Side-chain substitutions in a nanobody directed at FlgN

The binder covers a mostly helical surface of the flagellar biosynthesis protein FlgN from Gammaproteobacteria. Leucine, valine and alanine side chains lie there among glutamines and charged residues, with a short loop at one end. The binder is a nanobody (VHH) of 114 residues.

Target sequence: MTALAAEQLIAQQLHNLQQLEELLSVEKEVLQKQSPQALTAVTEQKEALLKDIQQLDEQNAQNIILKNEVKSGIHQQEIAEIEAILLRCKDKNQVNGQIIQQSSLAAERMKNSLLENHNRSSMTYNSKGKKSGGLSSLGIKA

Starting design: QVQLVETGGGLVQPGGSLRLSCTASGFDFSRSIMTWYRQAPGKQRELVAVIVPVDGATNYTDSVRGRFTISRDNTKNMVYLQMNSLKPEDTAVYYCNVLGRNSWGQGTQVTVSS

Co-folded model of the target and the binder:
Amino acid sequence: MTALAAEQLIAQQLHNLQQLEELLSVEKEVLQKQSPQALTAVTEQKEALLKDIQQLDEQNAQNIILKNEVKSGIHQQEIAEIEAILLRCKDKNQVNGQIIQQSSLAAERMKNSLLENHNRSSMTYNSKGKKSGGLSSLGIKA
Amino acid sequence: QVQLVETGGGLVQPGGSLRLSCTASGFDFSRSIMTWYRQAPGKQRELVAVIVPVDGATNYTDSVRGRFTISRDNTKNMVYLQMNSLKPEDTAVYYCNVLGRNSWGQGTQVTVSS
């Protein structure tokens, strides 16, 4: 059994969330330009990245070494960064959802697909019947 | 199988310019969102610029906005970073990558010496 060092696992999740934050900023620009090919690329990458984030969180939730180090406060700076990025991602995702809902009827099929994907992404962060925003492996509830 | 090779780094004086190049292979470049990252000594790797496919949007971290320009050539599978008005704080190893990918090449060193 070889587990990544707890520091490496946290750094990987921080990296994934930094990429998600940038992708959400790009999504906003692409939505405003109404570029179908660019939006398809963004949507595919958003789904892949959210799956990676979820899978790593599930893996981290089972890592005893990481759990103990988080409780000991060893990774406070990285966890605070992760929490800050996660909150910004939720805010940007809400803005992008509003843009999708206000799109013209000419983009109705794309709008419906984007809203469906957006709603699925929001459910990843809810708990208690829906997952709440956060990363349970790091003790973050947002 | 994905290969990304960065070139064009070097030593320049403040205010100078460099153009970085990235040769890509092993994936569908024309549909990929391409990025430049940089990592200064003792710091975490940070996103610098992003470009979507098909003459799409670009975005930049605030510290380089207006000075750096990302571009792509889908016929050559290449990504570029034109860096103008370079500052000592731009000193770093620069990496290109596909957005979402977590494996890194060797990068190219940019050093801006005052």

All structures and outcomes here are computed predictions, and binding has not been measured. Numbering runs sequentially along each chain and follows no antibody scheme.

In the starting model, all three binder loops reach the target. CDR1 meets target A41, V42 and E44, CDR2 spreads from target E22 to A41, and CDR3 touches target Q12, H15, N16, Q19, L23 and Q45. Binder framework residues Y37, L47 and W104 also contribute. Each candidate carries one substitution and is compared with the working design, the best sequence up to that point.

The first candidate changes V to I at position 50, in CDR2, and the prediction is that this strengthens binding. Binder V50 rests against target V26, while isoleucine keeps that contact and also reaches target E22. The added carbon probably fills space along the helix while preserving the branched shape of valine. Binder I33 loses its contact with target A41, but the candidate becomes the working design.

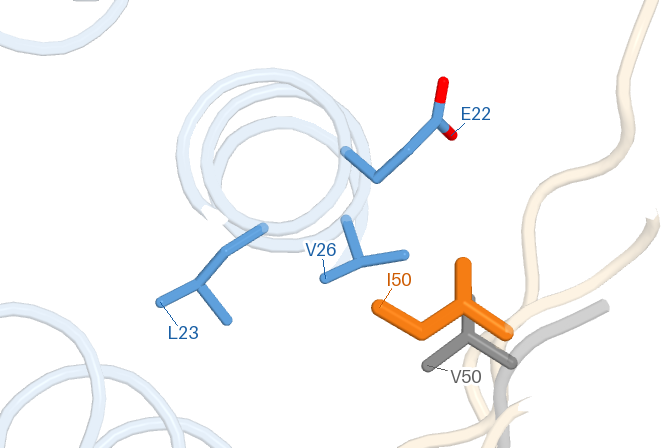
V to I at position 50, with the old side chain in gray, the new one in orange, and target E22, L23 and V26 in blue. In every panel, a dashed line is a polar contact in that particular model; the discussion ignores those that don't recur across predictions.

L to Q at position 99, in CDR3, is expected to weaken binding greatly. Binder L99 lies against target Q19, L23 and Q45, and a backbone hydrogen bond links it to Q45. With glutamine, the binder cannot be placed reliably on the target. A polar amide is plausibly a poor replacement for hydrocarbon beside target L23, and the leucine stays.

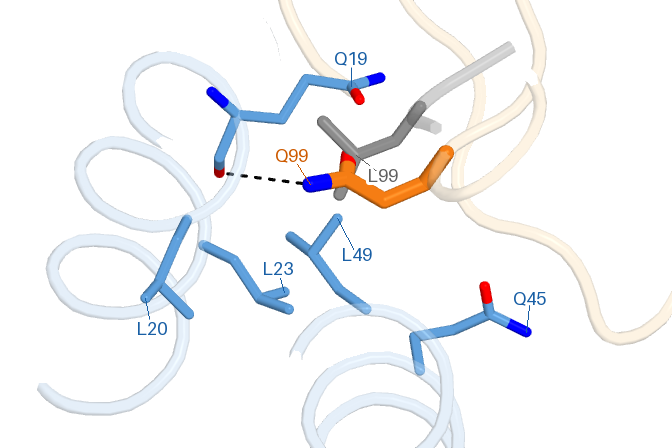
L to Q at position 99, with target Q19, L20, L23, Q45 and L49.

The variant with R to E at position 101, also in CDR3, loses predicted affinity. Binder R101 makes a backbone hydrogen bond to target H15, whereas the glutamate variant gives no dependable binding geometry. A negative charge may be unwelcome near a surface bearing several acidic residues, but the backbone contact alone does not explain the loss. Arginine is retained.

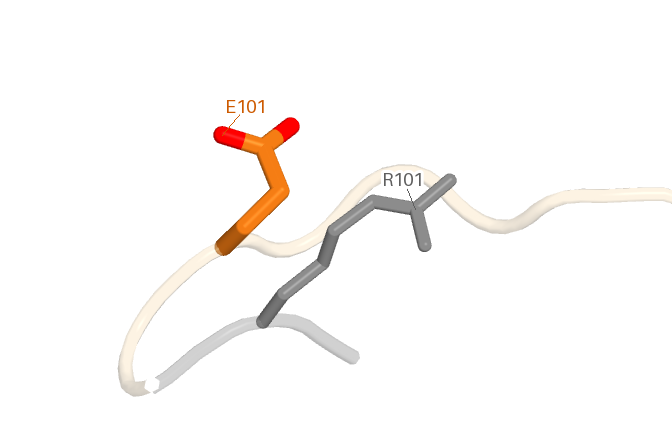
R to E at position 101, with no target residue near enough to be drawn.

Changing L to A at position 99 is likely, on the computed evidence, to weaken binding sharply. Alanine removes the branched end of the side chain that lies among target Q19, L23 and Q45, and the position of the binder becomes uncertain. Nonpolar character alone appears insufficient without the reach of leucine. The candidate is set aside.

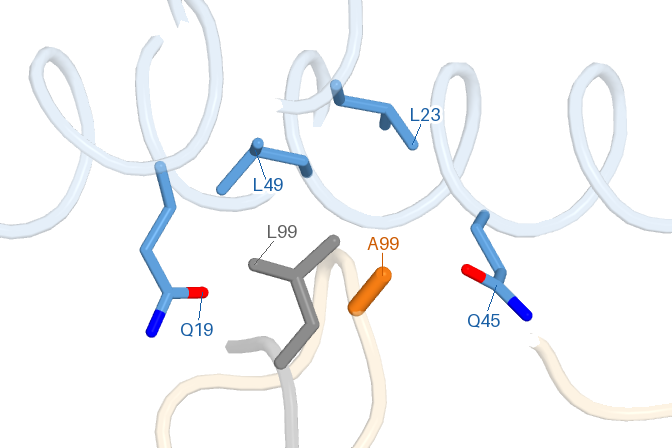
L to A at position 99, with target Q19, L23, Q45 and L49.

D to E at position 55, in CDR2, is expected to weaken binding. Both side chains form a hydrogen bond with S35 in the target loop, so the contacts do not account for the difference. The longer, more flexible glutamate may pay more to hold the same bond. The working design keeps aspartate.

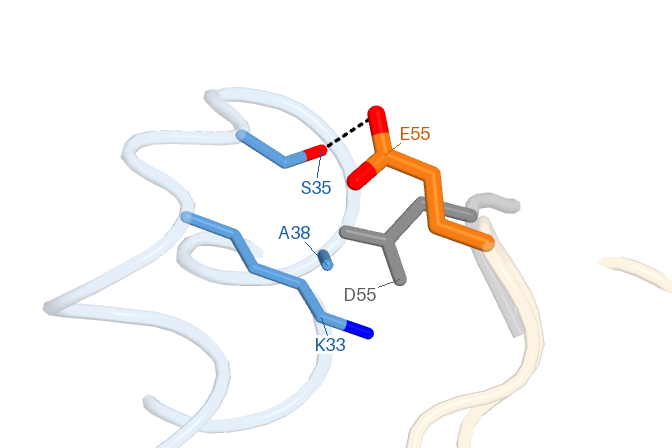
D to E at position 55, with target K33, S35 and A38.

The candidate carrying R to N at position 31, in CDR1, loses affinity in the model. Binder R31 forms a salt bridge with target E44. Asparagine is shorter and neutral, so it cannot supply that charge pairing, and no trustworthy arrangement of the complex emerges. The missing salt bridge is a reasonable explanation, and arginine remains.

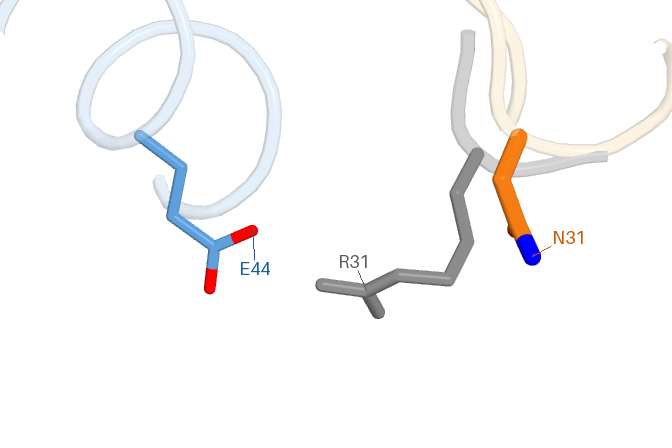
R to N at position 31, with target E44.

For T to S at position 58, in CDR2, the estimate is that binding stays about the same. Either residue makes a backbone hydrogen bond to target E29. Because that bond uses the main chain, the methyl group of threonine seems to matter little. With no clear gain, the substitution is not carried forward.

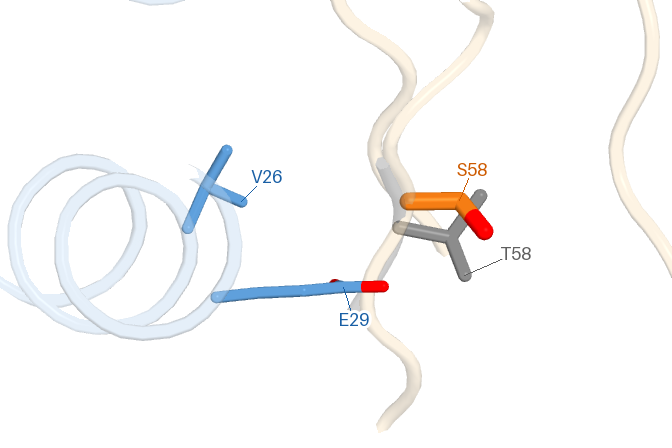
T to S at position 58, with target V26 and E29.

R to G at position 101 is expected to reduce binding. The backbone hydrogen bond to target H15 disappears, and glycine makes no lasting contact of its own. Neighboring binder G100 also loses its backbone bond to target Q19, although binder D55 gains packing against target S35. A more flexible CDR3 may be costly in this working design, which keeps R101.

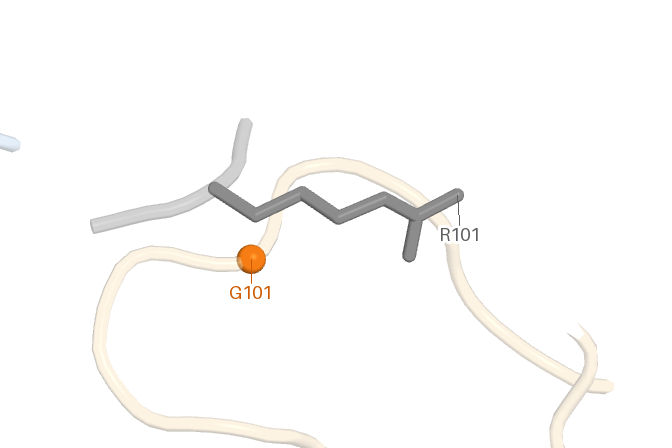
R to G at position 101, where no target residue lies close enough to appear.

The variant with A to I at position 57, in CDR2, gains predicted affinity. Binder A57 touches target E29, whereas isoleucine lies against target V30 and K33. The larger side chain probably benefits from the nonpolar surface offered by the valine and the hydrocarbon stem of the lysine. Binder Y37 also gains a hydrogen bond to target E22. This candidate becomes the working design.

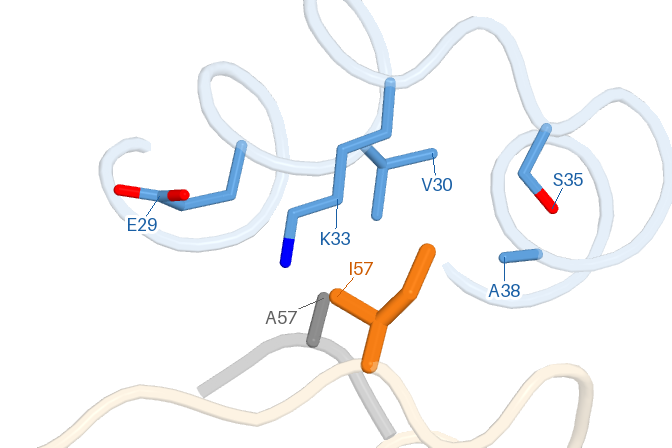
A to I at position 57, with target E29, V30, K33, S35 and A38.

For I to L at position 57, the prediction is weaker binding. Leucine still meets target V30 and K33. Elsewhere, hydrogen bonds appear from the binder L99 backbone to target Q45 and from binder N102 to target H15, while the bond between binder Y37 and target E22 is lost. These exchanges give no clear cause, though isoleucine, which branches closer to the backbone, may fit better. It is retained.

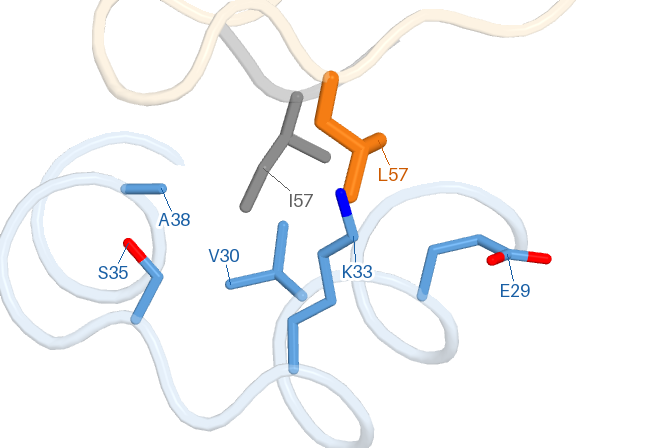
I to L at position 57, with target E29, V30, K33, S35 and A38.

R to G at position 101, now made alongside I57, is expected to leave binding essentially as is. Here binder R101 only grazes target H15 and Q19, and glycine has no persistent contact. Binder G100 again loses its backbone bond to target Q19, but among other shifts, binder N59 and L99 gain hydrogen bonds to target E22 and Q45, respectively. The cost of removing arginine seems to depend on how engaged it is beforehand. The working design is unchanged.

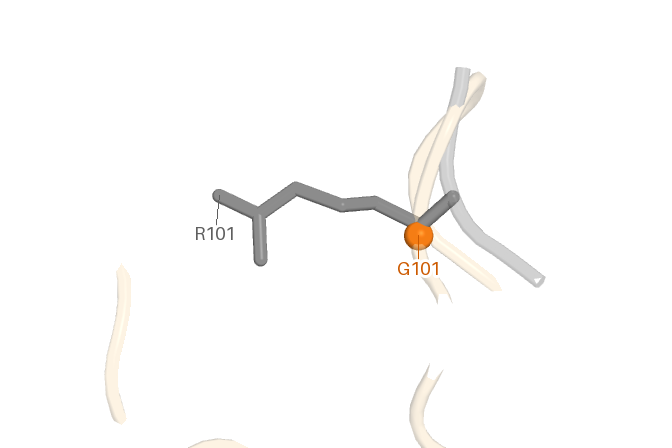
R to G at position 101, again with no target residue within drawing distance.

The candidate with V to G at position 54, in CDR2, gains affinity in the model. Binder V54 contacts target Q37 and A38, while glycine only brushes Q37. In exchange, binder I33 settles against target A41, binder V52 meets target A38, and binder L99 forms its backbone bond to target Q45. Binder Y37 loses its bond to target E22, and binder N102 its packing on target H15. Removing the side chain may let the neighboring residues seat more closely. The substitution is carried forward.

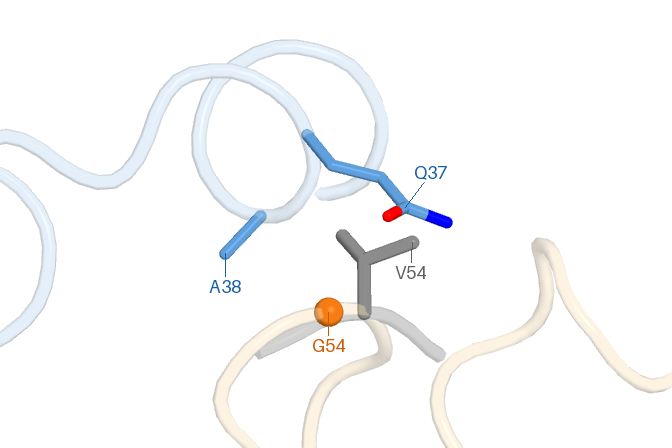
V to G at position 54, with target Q37 and A38.

G to R at position 54 is projected to weaken binding severely. Unlike glycine, arginine both packs against target Q37 and forms a hydrogen bond with it, but binder I57 loses a contact it has by now with target E29. Together with the valine result, this suggests that small size or backbone freedom matters more here than direct contact. Glycine stays.

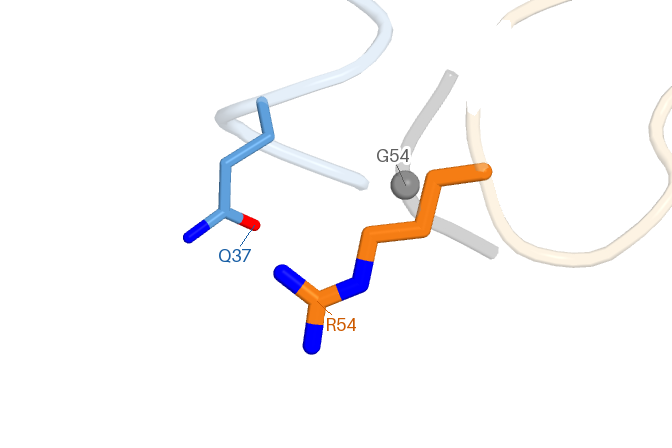
G to R at position 54, with target Q37.

V to D at position 52, in CDR2, is expected to weaken binding greatly. Binder V52 occupies a nonpolar patch formed by target V26, V30 and A38, whereas aspartate makes only glancing contact with A38. Binder I33 gains a backbone bond to target Q45, but binder I50, L99 and G100 lose interactions with target V26, Q45 and Q19, respectively. The patch offers a carboxylate nothing to replace its water, which probably unsettles the wider interface. Valine is kept.

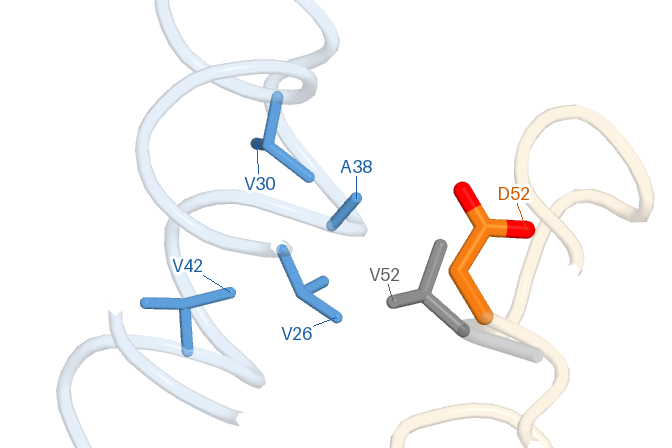
V to D at position 52, with target V26, V30, A38 and V42.

The variant with I to W at position 33, in CDR1, loses predicted affinity. Tryptophan keeps the contacts of isoleucine with target A41, V42 and Q45 and extends to L23 and V26. However, binder P53 parts from target A41, binder I57 from target E29, and binder L99 from target L23. The large ring appears to win its contacts by displacing other residues, and it is not adopted.

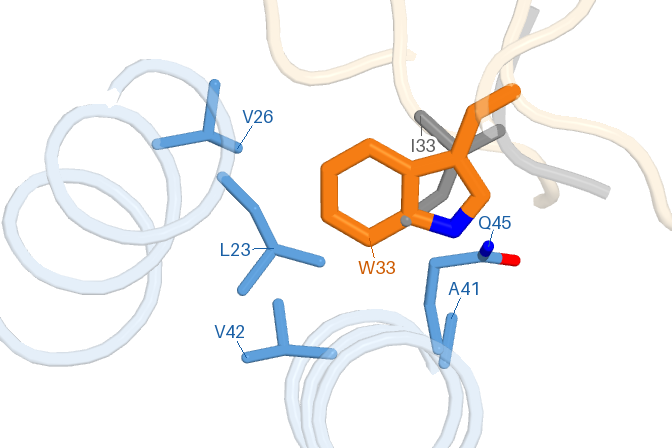
I to W at position 33, with target L23, V26, A41, V42 and Q45.

For G to N at position 100, in CDR3, the prediction is stronger binding. Asparagine preserves the backbone hydrogen bond to target Q19, and adds packing against target L49 and a hydrogen bond to target D52. Its short amide seems well suited to a partly polar area that glycine cannot reach. Binder L47 and I57 gain contacts with target Q19 and V26, respectively, although binder L99 loses its backbone bond to target Q45. This candidate becomes the working design.

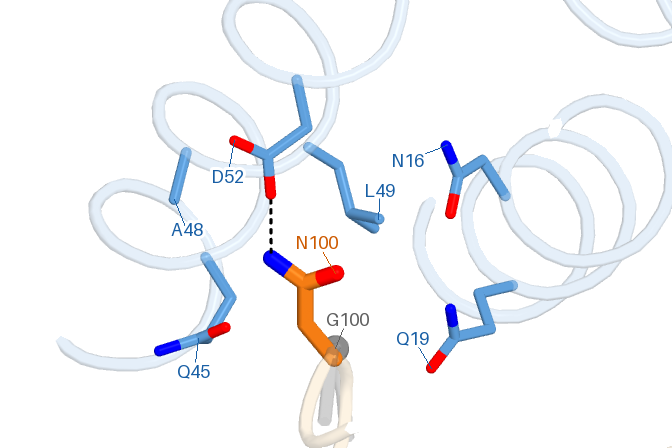
G to N at position 100, with target N16, Q19, Q45, A48, L49 and D52.

L to A at position 99, now next to N100, is expected to weaken binding sharply. Where leucine covers target Q19, L23 and Q45, alanine scarcely reaches Q45. Binder N100 loses its backbone bond to target Q19, and binder I50 and V52 lose contact with target E22 and V26, respectively. The leucine appears to help seat both CDR3 and CDR2, and it remains.

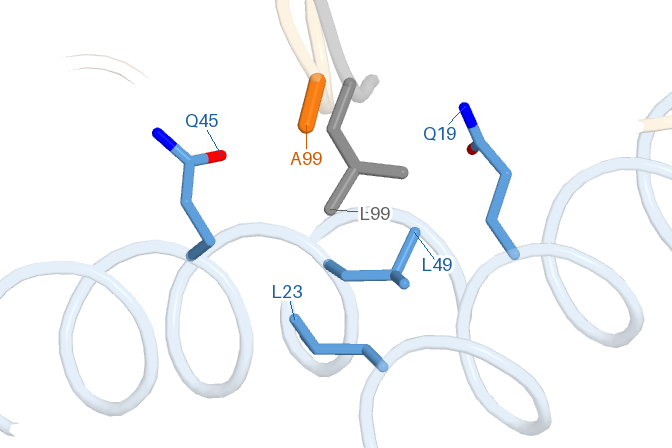
L to A at position 99, beside target Q19, L23, Q45 and L49.

The candidate with L to R at position 99 loses much of its predicted affinity. Arginine forms a salt bridge with target D52 but gives up the packing on target Q19, L23 and Q45. Binder L47 also leaves target Q19, and binder V52 and I57 both leave target V26. The charge pair apparently cannot replace a well-fitted nonpolar side chain, so the substitution is dropped.

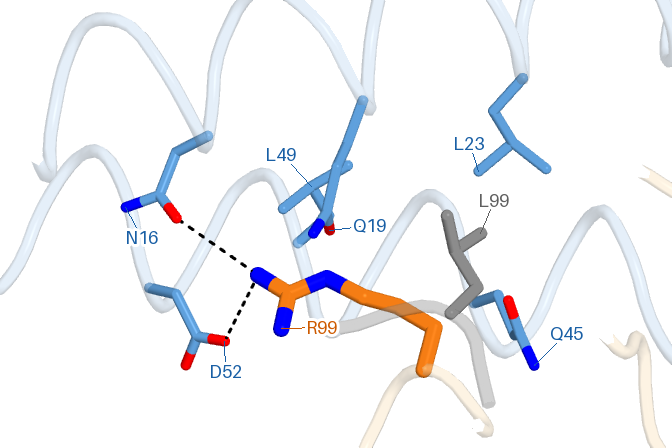
L to R at position 99, with target N16, Q19, L23, Q45, L49 and D52.

The best design overall combines V to I at position 50, V to G at position 54, A to I at position 57 and G to N at position 100. It is predicted to bind far better than the starting design, and its interface is modelled with confidence.

Final design: QVQLVETGGGLVQPGGSLRLSCTASGFDFSRSIMTWYRQAPGKQRELVAIIVPGDGITNYTDSVRGRFTISRDNTKNMVYLQMNSLKPEDTAVYYCNVLNRNSWGQGTQVTVSS

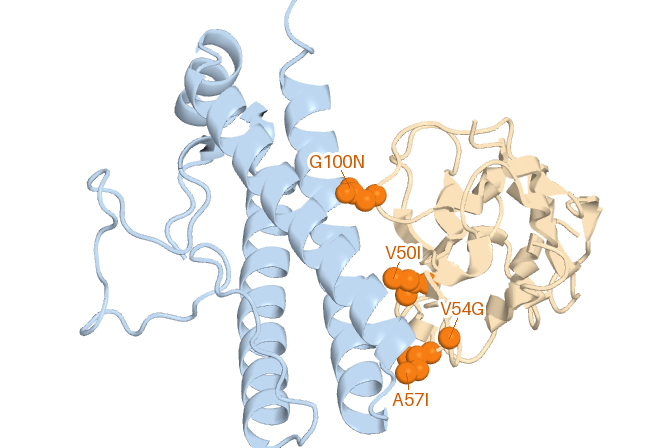
The whole final complex, with the target in pale blue, the binder in pale orange and the side chains that differ from the start as orange spheres.

The predictions favor a binder that covers the nonpolar parts of the FlgN helices with medium-sized, branched side chains. Binder L99, against target Q19, L23 and Q45, and binder V52, against target V26 and A38, appear central, since every replacement tried carries a large predicted cost. Isoleucine is preferred at position 50 over target E22 and V26, at position 57 over target V26, E29, V30 and K33, and at position 33 over target A41, V42 and Q45.

Around this core, the models favor glycine at position 54 and short polar side chains, with binder D55 bonding to target S35 and binder N100 to target D52. Binder Y37 and N59 bond to target Q19 and E22, although no substitution tests them. The arginines at positions 31 and 101 are reasonable to keep, but neither is a steady contact in the final model. The predictions disfavor charge at position 52, a small, polar or charged residue at 99, bulk at 33 or 54, and glutamate at 55 or 101. A new local contact is of little predicted value when the surrounding packing suffers for it.